# An antibody Fv against lumazine synthase

The binder covers a patch of helix, strand and adjoining loops on 6,7-dimethyl-8-ribityllumazine synthase from Actinomycetota. The strands present valines and an arginine, one flanking helix carries acidic side chains, and another contributes a lysine.

Target sequence: MSGHTGAIPELPDVDASSVSLGIVVSTWHATICDALLEGALRAAGQLGVTEPVVVRVHGAIEIPVVAQALARKCDAVVALGVVIRGETPHFDYVCDAVTQGLTRVSLDLGTPVANGVLTTNTEQQALARAGLPNSSEDKGAQAAAAALSTALVLRDLAS

Starting Fv: VH: EVQLVESGAEVKKPGSSVKVSCKASGDKFSNYTYSWVRQAPGQGLEWMGGITPFIELTNYAQKFQGRVTITADESTSTAYMELSSLRSEDTAVYYCAREKYYVSLKSGSGFFLDVWGQGTTVTVSS VL: QSALTQPASVSGSLGQSVTISCTGSSSLDLEYNPVSWYQQHPGKAPNLMIYDSVRASGVSNRFSGSKSGNTASLTISGLQAEDEADYYCSSEDVNSRIVFGGGTKLTVL

Modelled complex:
Amino acid sequence: MSGHTGAIPELPDVDASSVSLGIVVSTWHATICDALLEGALRAAGQLGVTEPVVVRVHGAIEIPVVAQALARKCDAVVALGVVIRGETPHFDYVCDAVTQGLTRVSLDLGTPVANGVLTTNTEQQALARAGLPNSSEDKGAQAAAAALSTALVLRDLAS
Amino acid sequence: EVQLVESGAEVKKPGSSVKVSCKASGDKFSNYTYSWVRQAPGQGLEWMGGITPFIELTNYAQKFQGRVTITADESTSTAYMELSSLRSEDTAVYYCAREKYYVSLKSGSGFFLDVWGQGTTVTVSS
Amino acid sequence: QSALTQPASVSGSLGQSVTISCTGSSSLDLEYNPVSWYQQHPGKAPNLMIYDSVRASGVSNRFSGSKSGNTASLTISGLQAEDEADYYCSSEDVNSRIVFGGGTKLTVL
């Protein structure tokens, strides 16, 4: 009767209601960043986290130091932002600074820091991943689910 | 049920300072941002600033920058607003309020003030 | 003088509808910022009524909020005596600071 289907991946079936979550989001490109944040808040709520701490920064460069402040106090952190080639001076440098900064924060503090900062060549590529109605991907939701799932894995490993 | 309970009315002389407290109950204090809004007699509402206690992040209205200091004590779930160099124009009711974050794909993002204290009357007179 | 402009007063008769407008400025564009509405009775603290188009918990469905371009509107249908109050709109400016409109006094005739 039914064959197998390639279902769109769903959020993990876990209860993260005991996990404290911090979100840092840049405000540059408000349409894209608001969509990333909406996706992250929606996914966090579905996993049981209804009141995360949300901190806004101006641009992607400011994200790692704020993620560090959040990671010292939260069980999980999500970083959200966008960097677009041609709209950000020294694009490769900014992308490296964000990626390396977030990885360092996560490893140094032992806190999951999900990198939901879109780094793309065009605005349209970023829109396609931001979880808008016509997007092919919901990066904000994916980052939140990844951060919360990883926090639960770390908790299990410590038991 | 969330409640914000403010400290009592104050009468102050020009040039002094006032510190108003706002104790939150019924919520996770550290998950929210807390604002201070004042209202002079016969006037409208005027936002002064706010604090996110969890990371001690403050934001002040330009008009009050340099005269207002907003702090919080997580252990007592209490926010504080201190206004220095008081003048007669500072006579007002001072409200604390809890901010909640809102985002909509259509309308953008921002904060709104979902819970308000009952206000603290501060009178500045000689 | 506020970045958000409201009429100083509006009036309506019992059982009728009124609309209170809130218009942004170059420094505060309501098209891209959600608007909240607050009701204040004399001697009382303000109460949140509407954020964006969502009614706050416990608010009568006689209150509705909408937005078109740079103008937000609060509509109150079926006016009752207790609706007589001051009404404030609010949003964030370009520096993420909260701004209130000047307020509108609603008189119920």
């Amino acid at each position: 009767m039914s064959g197998h289907t390639g279902a769109i991946p769903e959020l993990p079936d876990v209860d993260a209601s005991s996990v404290s979550l911090g979100i840092v989001v840049s405000t540059w490109h408000a349409t894209i960043c608001d969509a990333l944040l909406e996706g992250a808040l929606r996914a966090a709520g579905q996993l049981g986290v209804t009141e995360p701490v949300v901190v806004r920064v101006h641009g992607a460069i400011e994200i790692p130091v704020v993620a560090q402040a959040l990671a010292r106090k939260c069980d999980a952190v999500v970083a959200l932002g966008v960097v677009i080639r041609g709209e950000t001076p020294h694009f490769d440098y900014v992308c490296d600074a964000v990626t390396q900064g977030l990885t360092r924060v996560s490893l140094d503090l032992g806190t999951p820091v999900a990198n939901g900062v879109l780094t793309t060549n065009t605005e349209q590529q970023a829109l396609a991943r931001a979880g808008l109605p016509n997007s092919s991907e919901d990066k904000g939701a994916q980052a939140a689910a990844a951060a919360l799932s990883t926090a639960l894995v770390l908790r299990d490993l410590a038991s | 049920e969330v409640q914000l309970v403010e400290s009592g009315a104050e009468v102050k002389k020009p040039g002094s300072s006032v510190k108003v407290s706002c104790k939150a109950s019924g919520d996770k204090f550290s998950n929210y941002t807390y604002s201070w809004v004042r209202q002079a007699p016969g006037q409208g509402l005027e936002w002064m600033g706010g604090i996110t206690p969890f990371i001690e992040l403050t934001n002040y209205a330009q008009k009050f920058q340099g005269r207002v200091t907003i702090t919080a004590d997580e252990s007592t779930s209490t926010a504080y607003m201190e206004l220095s160099s008081l003048r007669s124009e500072d006579t007002a009711v001072y409200y604390c309020a809890r901010e909640k974050y809102y985002v909509s794909l259509k309308s953008g993002s921002g904060f709104f003030l979902d819970v308000w204290g009952q206000g603290t009357t501060v009178t500045v007179s000689s | 003088q506020s970045a958000l402009t409201q009429p100083a007063s509006v009036s309506g008769s019992l059982g009728q509808s009124v609309t209170i407008s809130c218009t942004g400025s170059s420094s505060l564009d309501l098209e891209y910022n959600p608007v909240s509405w607050y009701q204040q009775h004399p001697g009382k603290a303000p109460n949140l009524m509407i954020y964006d188009s969502v009614r706050a918990s416990g608010v009568s469905n006689r209150f509705s909020g909408s937005k078109s371009g740079n103008t937000a509107s609060l509509t109150i249908s079926g006016l009752q005596a207790e609706d007589e109050a001051d009404y404030y709109c609010s949003s964030e400016d370009v520096n993420s600071r909260i701004v209130f409109g000047g307020g509108t006094k609603l008189t119920v005739l």

The structures and binding effects described here all come from computation, with nothing measured. Binder residues are marked HC for the heavy chain or LC for the light chain, and numbering runs sequentially along each chain instead of following an antibody scheme. Each mutant is built from and compared with the reference, meaning the best design so far.

In the starting model, CDR-H1 hydrogen bonds to target Glu51, and CDR-H2 lies against target Val53, Val55, Lys73 and Cys74. CDR-H3 spans the strand and the acidic helix, while LC Glu92 in CDR-L3 forms a salt bridge with target Arg56.

## CDR-L3 at the end of the strand

The first mutant has phenylalanine in place of LC Ser96, and it is predicted to be a stronger binder than the starting design. The serine only grazes target Arg56, whereas the phenylalanine rests against target Thr27, Arg56, Val57 and His58. A broad aromatic ring suits the flat faces of arginine and histidine, and the gain probably comes from covering surface that serine cannot reach. This mutant becomes the reference.

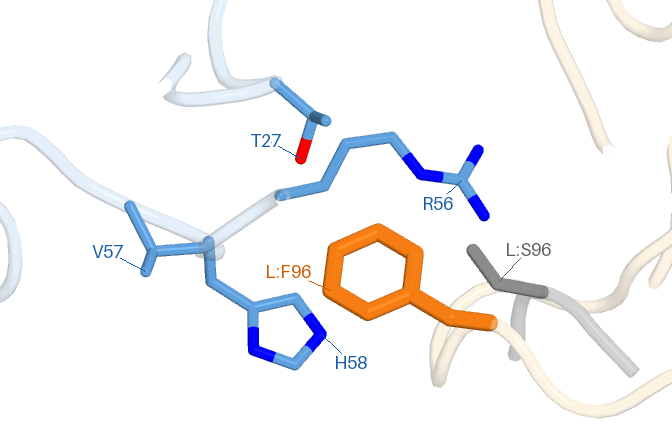
Phenylalanine (orange) in place of LC Ser96 (gray), with target Thr27, Arg56, Val57 and His58 in blue. Throughout, dashed lines are the polar contacts of just the one model drawn; the discussion ignores those that don't recur across predictions.

## The heavy chain across the strand and helices

With leucine in place of HC Thr52, predicted affinity increases greatly. At this CDR-H2 position, threonine hardly reaches target Val53, but leucine settles against it. Nearby, contact with target Leu70 passes from HC Ile55 to HC Phe54. The likely benefit is that a longer, wholly nonpolar side chain shields the valine from water better than a short polar one. The leucine is carried forward.

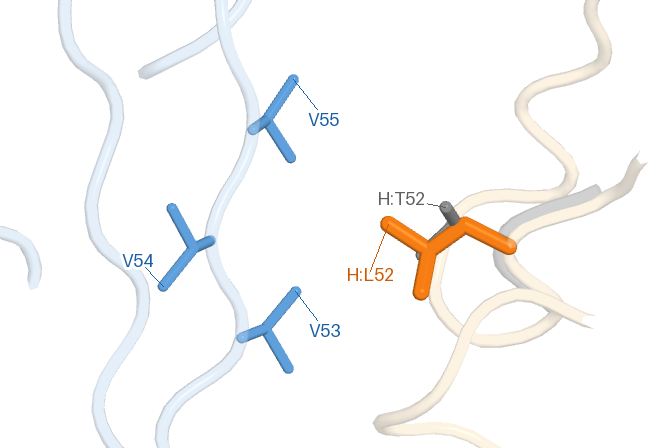
Leucine in place of HC Thr52, beside target Val53, Val54 and Val55.

Relative to the reference, the mutant with tyrosine in place of HC Phe54 is expected to bind far worse. The phenylalanine, also in CDR-H2, sits among target Val53, Leu70, Lys73 and Cys74, and its backbone hydrogen bonds to that lysine. The mutant cannot be placed reliably on the target, so there are no new contacts to compare. One plausible reading is that this largely nonpolar site has neither room nor a partner for the added hydroxyl. The reference is unchanged.

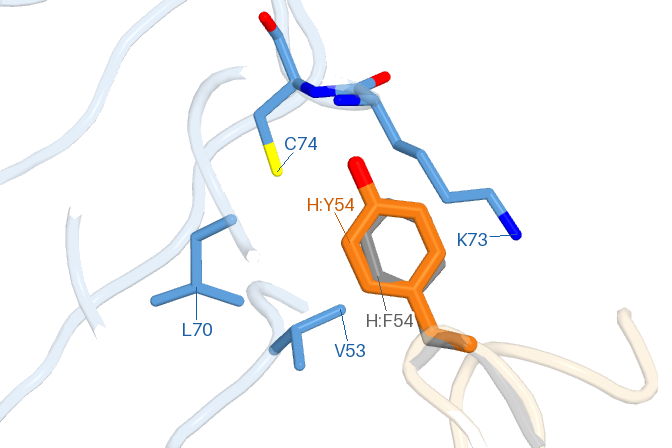
Tyrosine in place of HC Phe54, laid onto the reference pose with target Val53, Leu70, Lys73 and Cys74.

The binder bearing valine in place of HC Leu105 is modelled to engage the target about as tightly as the reference does. This CDR-H3 leucine touches target Ala35 and Glu38 on the acidic helix, as well as target Leu132 in a loop. The shorter valine keeps both nonpolar partners and gives up the glutamate, which suggests that the lost contact contributes little. The leucine stays.

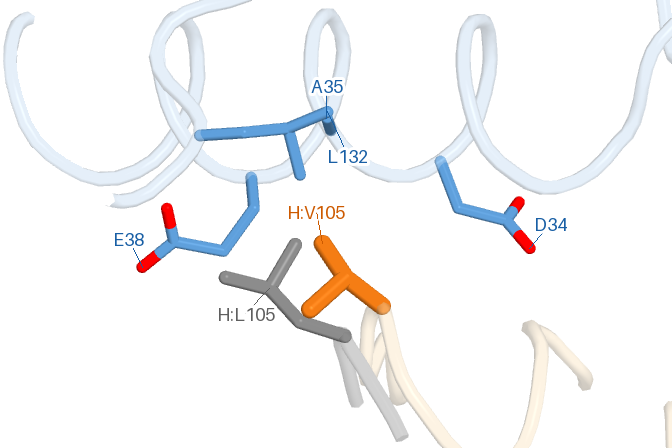
Valine in place of HC Leu105, with target Asp34, Ala35, Glu38 and Leu132.

Isoleucine in place of HC Phe54 is predicted to strengthen binding. It keeps the contacts with target Val53 and Lys73, including the backbone hydrogen bond, but lets go of target Leu70 and Cys74. HC Ile55 now returns to target Leu70. In CDR-H3, HC Tyr101 trades target Leu37 for Pro52, and HC Phe111 gains target Val54.

The smaller side chain may let the surrounding loops seat better along the strand. A site with limited room would also account for the tyrosine result. The isoleucine joins HC Leu52 and LC Phe96 in the reference.

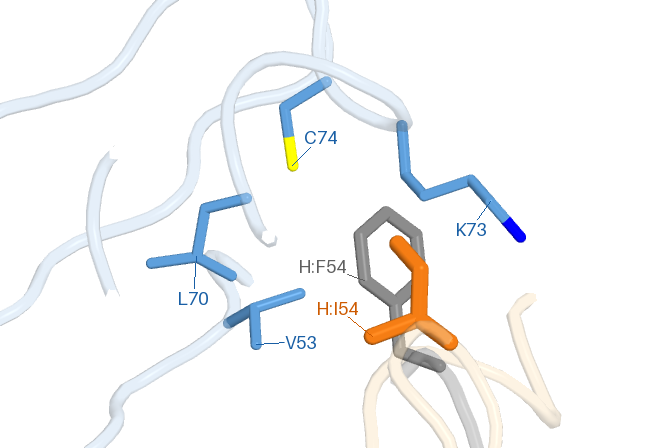
Isoleucine in place of HC Phe54, with target Val53, Leu70, Lys73 and Cys74.

## CDR-H3 on the acidic helix

In terms of predicted binding, isoleucine in place of HC Val103 is neither a clear gain nor a clear loss. The valine lies against target Asp34 and Glu38, and isoleucine extends that contact to target Leu37. Around it, HC Tyr101 exchanges target Pro52 for Leu37, HC Leu105 exchanges target Leu132 for Asp34, and HC Phe111 leaves target Val54. The extra carbon seems to redistribute the packing without improving it, and the valine is kept.

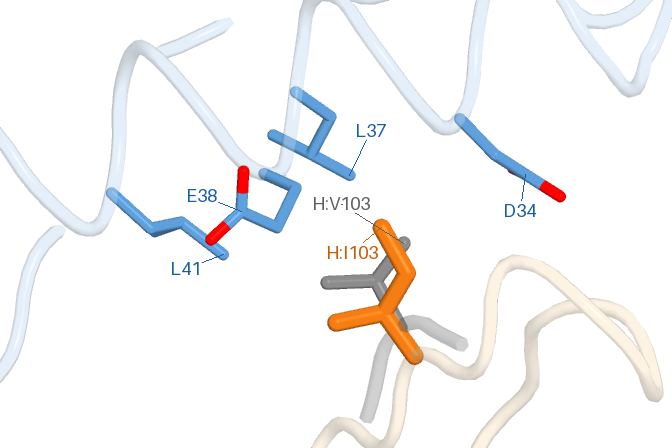
Isoleucine in place of HC Val103, with target Asp34, Leu37, Glu38 and Leu41.

The mutant with histidine in place of HC Gly108 is computed to be neither appreciably stronger nor weaker than the reference. Glycine just brushes target Asp34, and histidine finds no lasting partner. HC Tyr101 and HC Leu105 make the same exchanges as in the preceding mutant, and HC Asp27 no longer sits near the like charge of target Glu51. The histidine probably points toward solvent, where it would add little. The glycine remains.

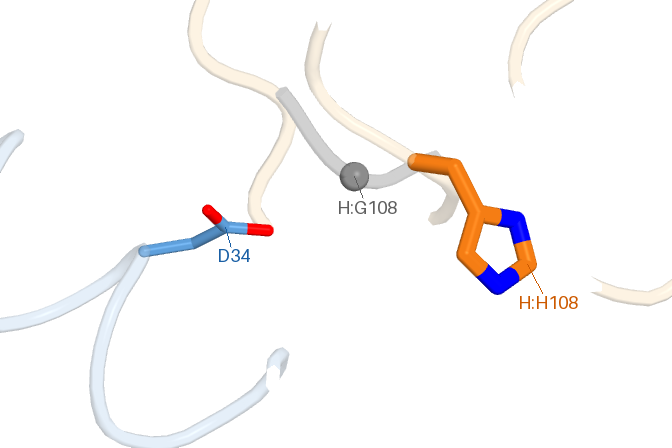
Histidine in place of HC Gly108, near target Asp34.

As a result of placing lysine at HC Val103, predicted affinity falls sharply. The valine's contacts with target Asp34 and Glu38 disappear as the Fv moves to a different pose, in which the lysine hydrogen bonds to target Thr111. HC Ile54 loses its backbone hydrogen bond to target Lys73, and HC Tyr101 comes away from target Pro52 and Val54.

A positive charge might look attractive beside two acidic residues, but a salt bridge also needs space and suitable geometry. Since valine and isoleucine both fit, the position appears to call for a compact nonpolar group lying close against the helix. The lysine is not carried forward.

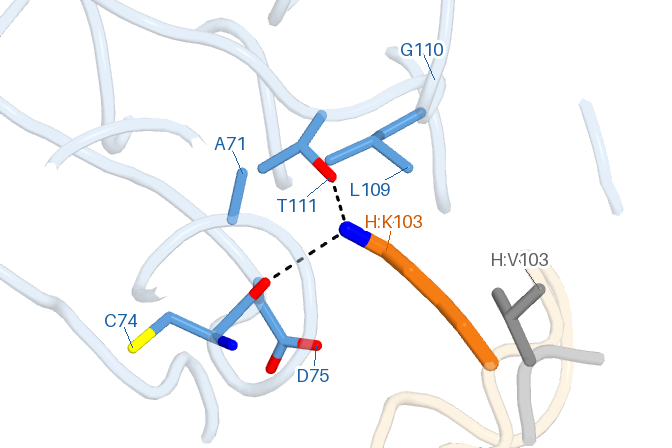
Lysine in place of HC Val103, with the reference laid onto the mutant's pose near target Cys74, Asp75, Leu109 and Thr111.

## CDR-L3 beside target His58

Relative to the reference, the mutant with isoleucine in place of LC Val94 is expected to bind about the same. The valine has only a glancing contact with target His58, while the isoleucine forms a backbone hydrogen bond to it. That bond does not use the larger side chain, and it may simply replace one made with water. The reference keeps its valine.

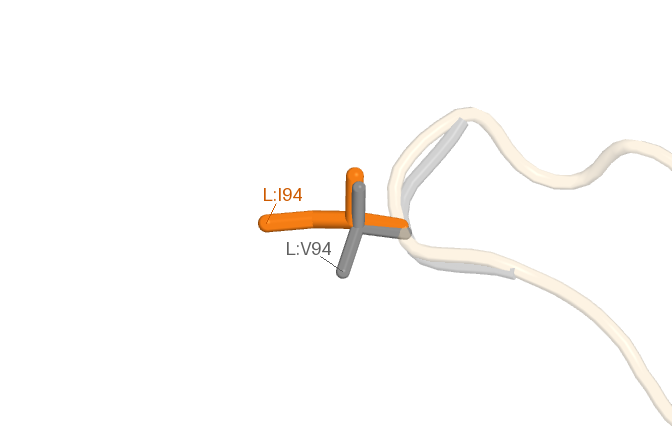
Isoleucine in place of LC Val94, with no target residue near enough to be drawn.

With serine in place of LC Asn95, the binder is modelled to hold the target about as tightly as before. Both side chains merely skim target His58. Elsewhere, HC Ser109 gains a backbone hydrogen bond to target Asp34, and HC Asp27 moves away from target Glu51, without evident benefit. This light-chain position seems too peripheral for an exchange of small polar residues to matter, and the asparagine stays.

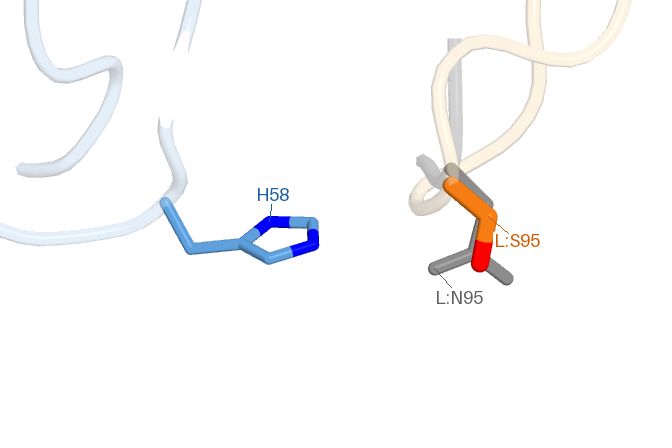
Serine in place of LC Asn95, beside target His58.

## CDR-H3 between target Arg56 and the acidic helix

Valine in place of HC Phe111 is predicted to leave binding essentially unchanged. The ring lies on target Val54 and Arg56, whereas valine scarcely reaches the arginine. HC Tyr101 shifts from target Leu41 and Pro52 to Leu37 and Arg56, and the close approach of HC Asp27 to target Glu51 is again relieved. The tyrosine may be making up for the missing ring. The phenylalanine is retained.

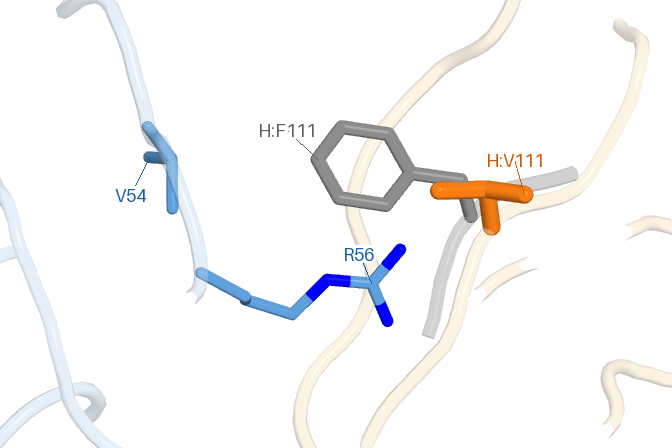
Valine in place of HC Phe111, with target Val54 and Arg56.

For computed binding, leucine in place of HC Ser109 is no real step forward or back. Serine hydrogen bonds to target Asp34, while leucine bonds to the same residue through its backbone and adds packing against target Leu37 and Arg56. HC Asp27 parts from target Glu51, but HC Phe111 also loses target Val54. That loss may offset the gains, although the contacts do not fully explain the tie. The serine stays.

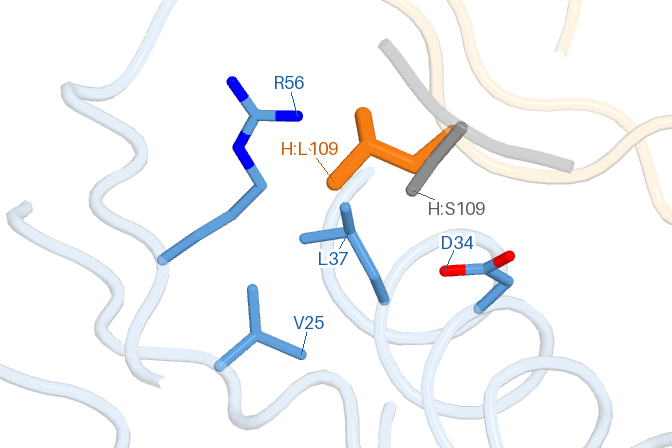
Leucine in place of HC Ser109, with target Val25, Asp34, Leu37 and Arg56.

Built with tyrosine in place of HC Leu105, the next mutant is predicted to be about as strong a binder as the reference. Tyrosine keeps target Ala35 and Leu132, reaches target Pro133, and replaces the packing against target Glu38 with a backbone hydrogen bond. Meanwhile, HC Tyr101 loses target Pro52 and HC Phe111 loses target Val54. Taken with the valine mutant, this suggests an open site that accepts a range of sizes. The leucine is kept.

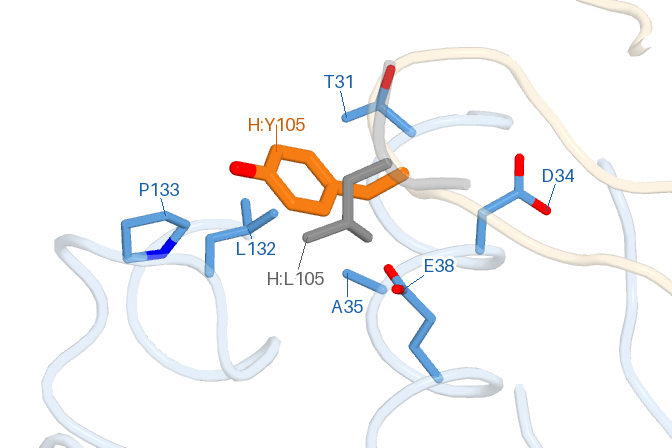
Tyrosine in place of HC Leu105, with target Ala35, Glu38, Leu132 and Pro133.

With alanine in place of HC Ser109, predicted affinity roughly holds. The hydroxyl is gone, yet the residue still hydrogen bonds to target Asp34 through its backbone, as the leucine does. A bond that needs no particular side chain would explain why serine, leucine and alanine fare alike. The reference is unchanged.

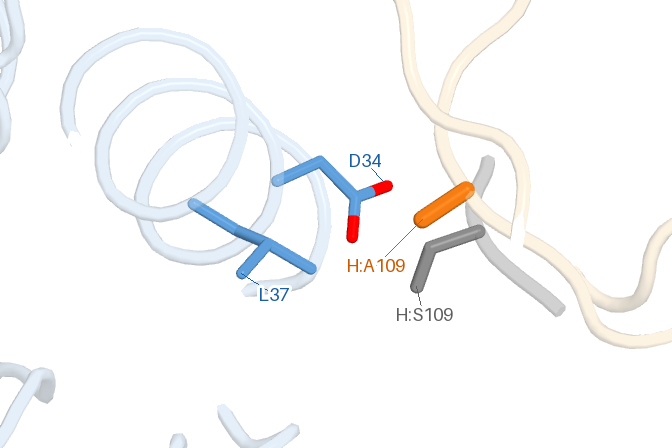
Alanine in place of HC Ser109, with target Asp34 and Leu37.

Compared with the reference, the mutant with glutamate in place of HC Phe111 is expected to bind about equally well. A salt bridge with target Arg56 replaces the ring's packing against target Val54 and Arg56. As with valine here, HC Tyr101 leaves target Leu41 and Pro52 for Leu37 and Arg56. The ion pair may do no more than repay the lost packing and the cost of drawing water away from the charges. The glutamate is not adopted.

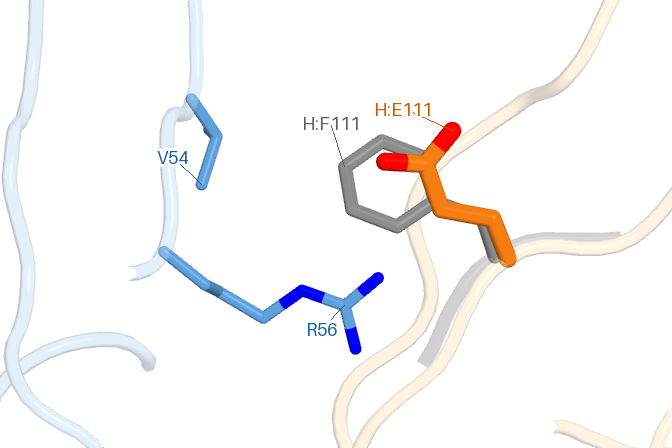
Glutamate in place of HC Phe111, with target Val54 and Arg56.

## The whole interface

The best design carries phenylalanine in place of LC Ser96, leucine in place of HC Thr52 and isoleucine in place of HC Phe54. It is predicted to bind far better than the starting Fv, and its interface is modelled with confidence.

Final Fv: VH: EVQLVESGAEVKKPGSSVKVSCKASGDKFSNYTYSWVRQAPGQGLEWMGGILPIIELTNYAQKFQGRVTITADESTSTAYMELSSLRSEDTAVYYCAREKYYVSLKSGSGFFLDVWGQGTTVTVSS VL: QSALTQPASVSGSLGQSVTISCTGSSSLDLEYNPVSWYQQHPGKAPNLMIYDSVRASGVSNRFSGSKSGNTASLTISGLQAEDEADYYCSSEDVNFRIVFGGGTKLTVL

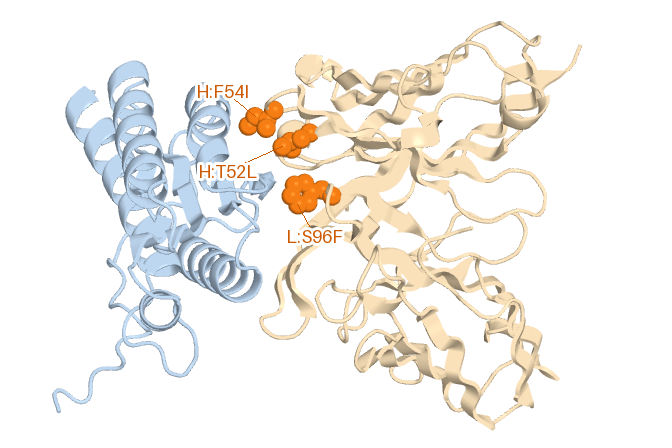
The final complex, with the target in pale blue, the binder in pale orange and the side chains that differ from the start as orange spheres.

The predictions favor nonpolar side chains of suitable size along the target's strand. In CDR-H2, HC Leu52 and HC Ile54 cover target Val53, with a backbone hydrogen bond from the isoleucine to target Lys73. At the strand's far end, the aromatic ring of LC Phe96 covers target Thr27, Arg56, Val57 and His58. Against the acidic helix, a compact branched residue, valine or isoleucine, is favored at HC position 103.

The final model also retains the hydrogen bonds from HC Asn31 and HC Tyr32 to target Glu51, the contact of HC Tyr101 with target Val54, and the salt bridge from LC Glu92 to target Arg56, though no substitution tests these directly. HC positions 105, 108, 109 and 111 and LC positions 94 and 95 tolerate the replacements tried, and an added hydrogen bond or salt bridge among them brings no clear predicted gain. The substitutions to avoid, on these predictions, are tyrosine at HC position 54 and lysine at HC position 103, each of which puts a longer side chain with a polar or charged tip where a nonpolar one fits.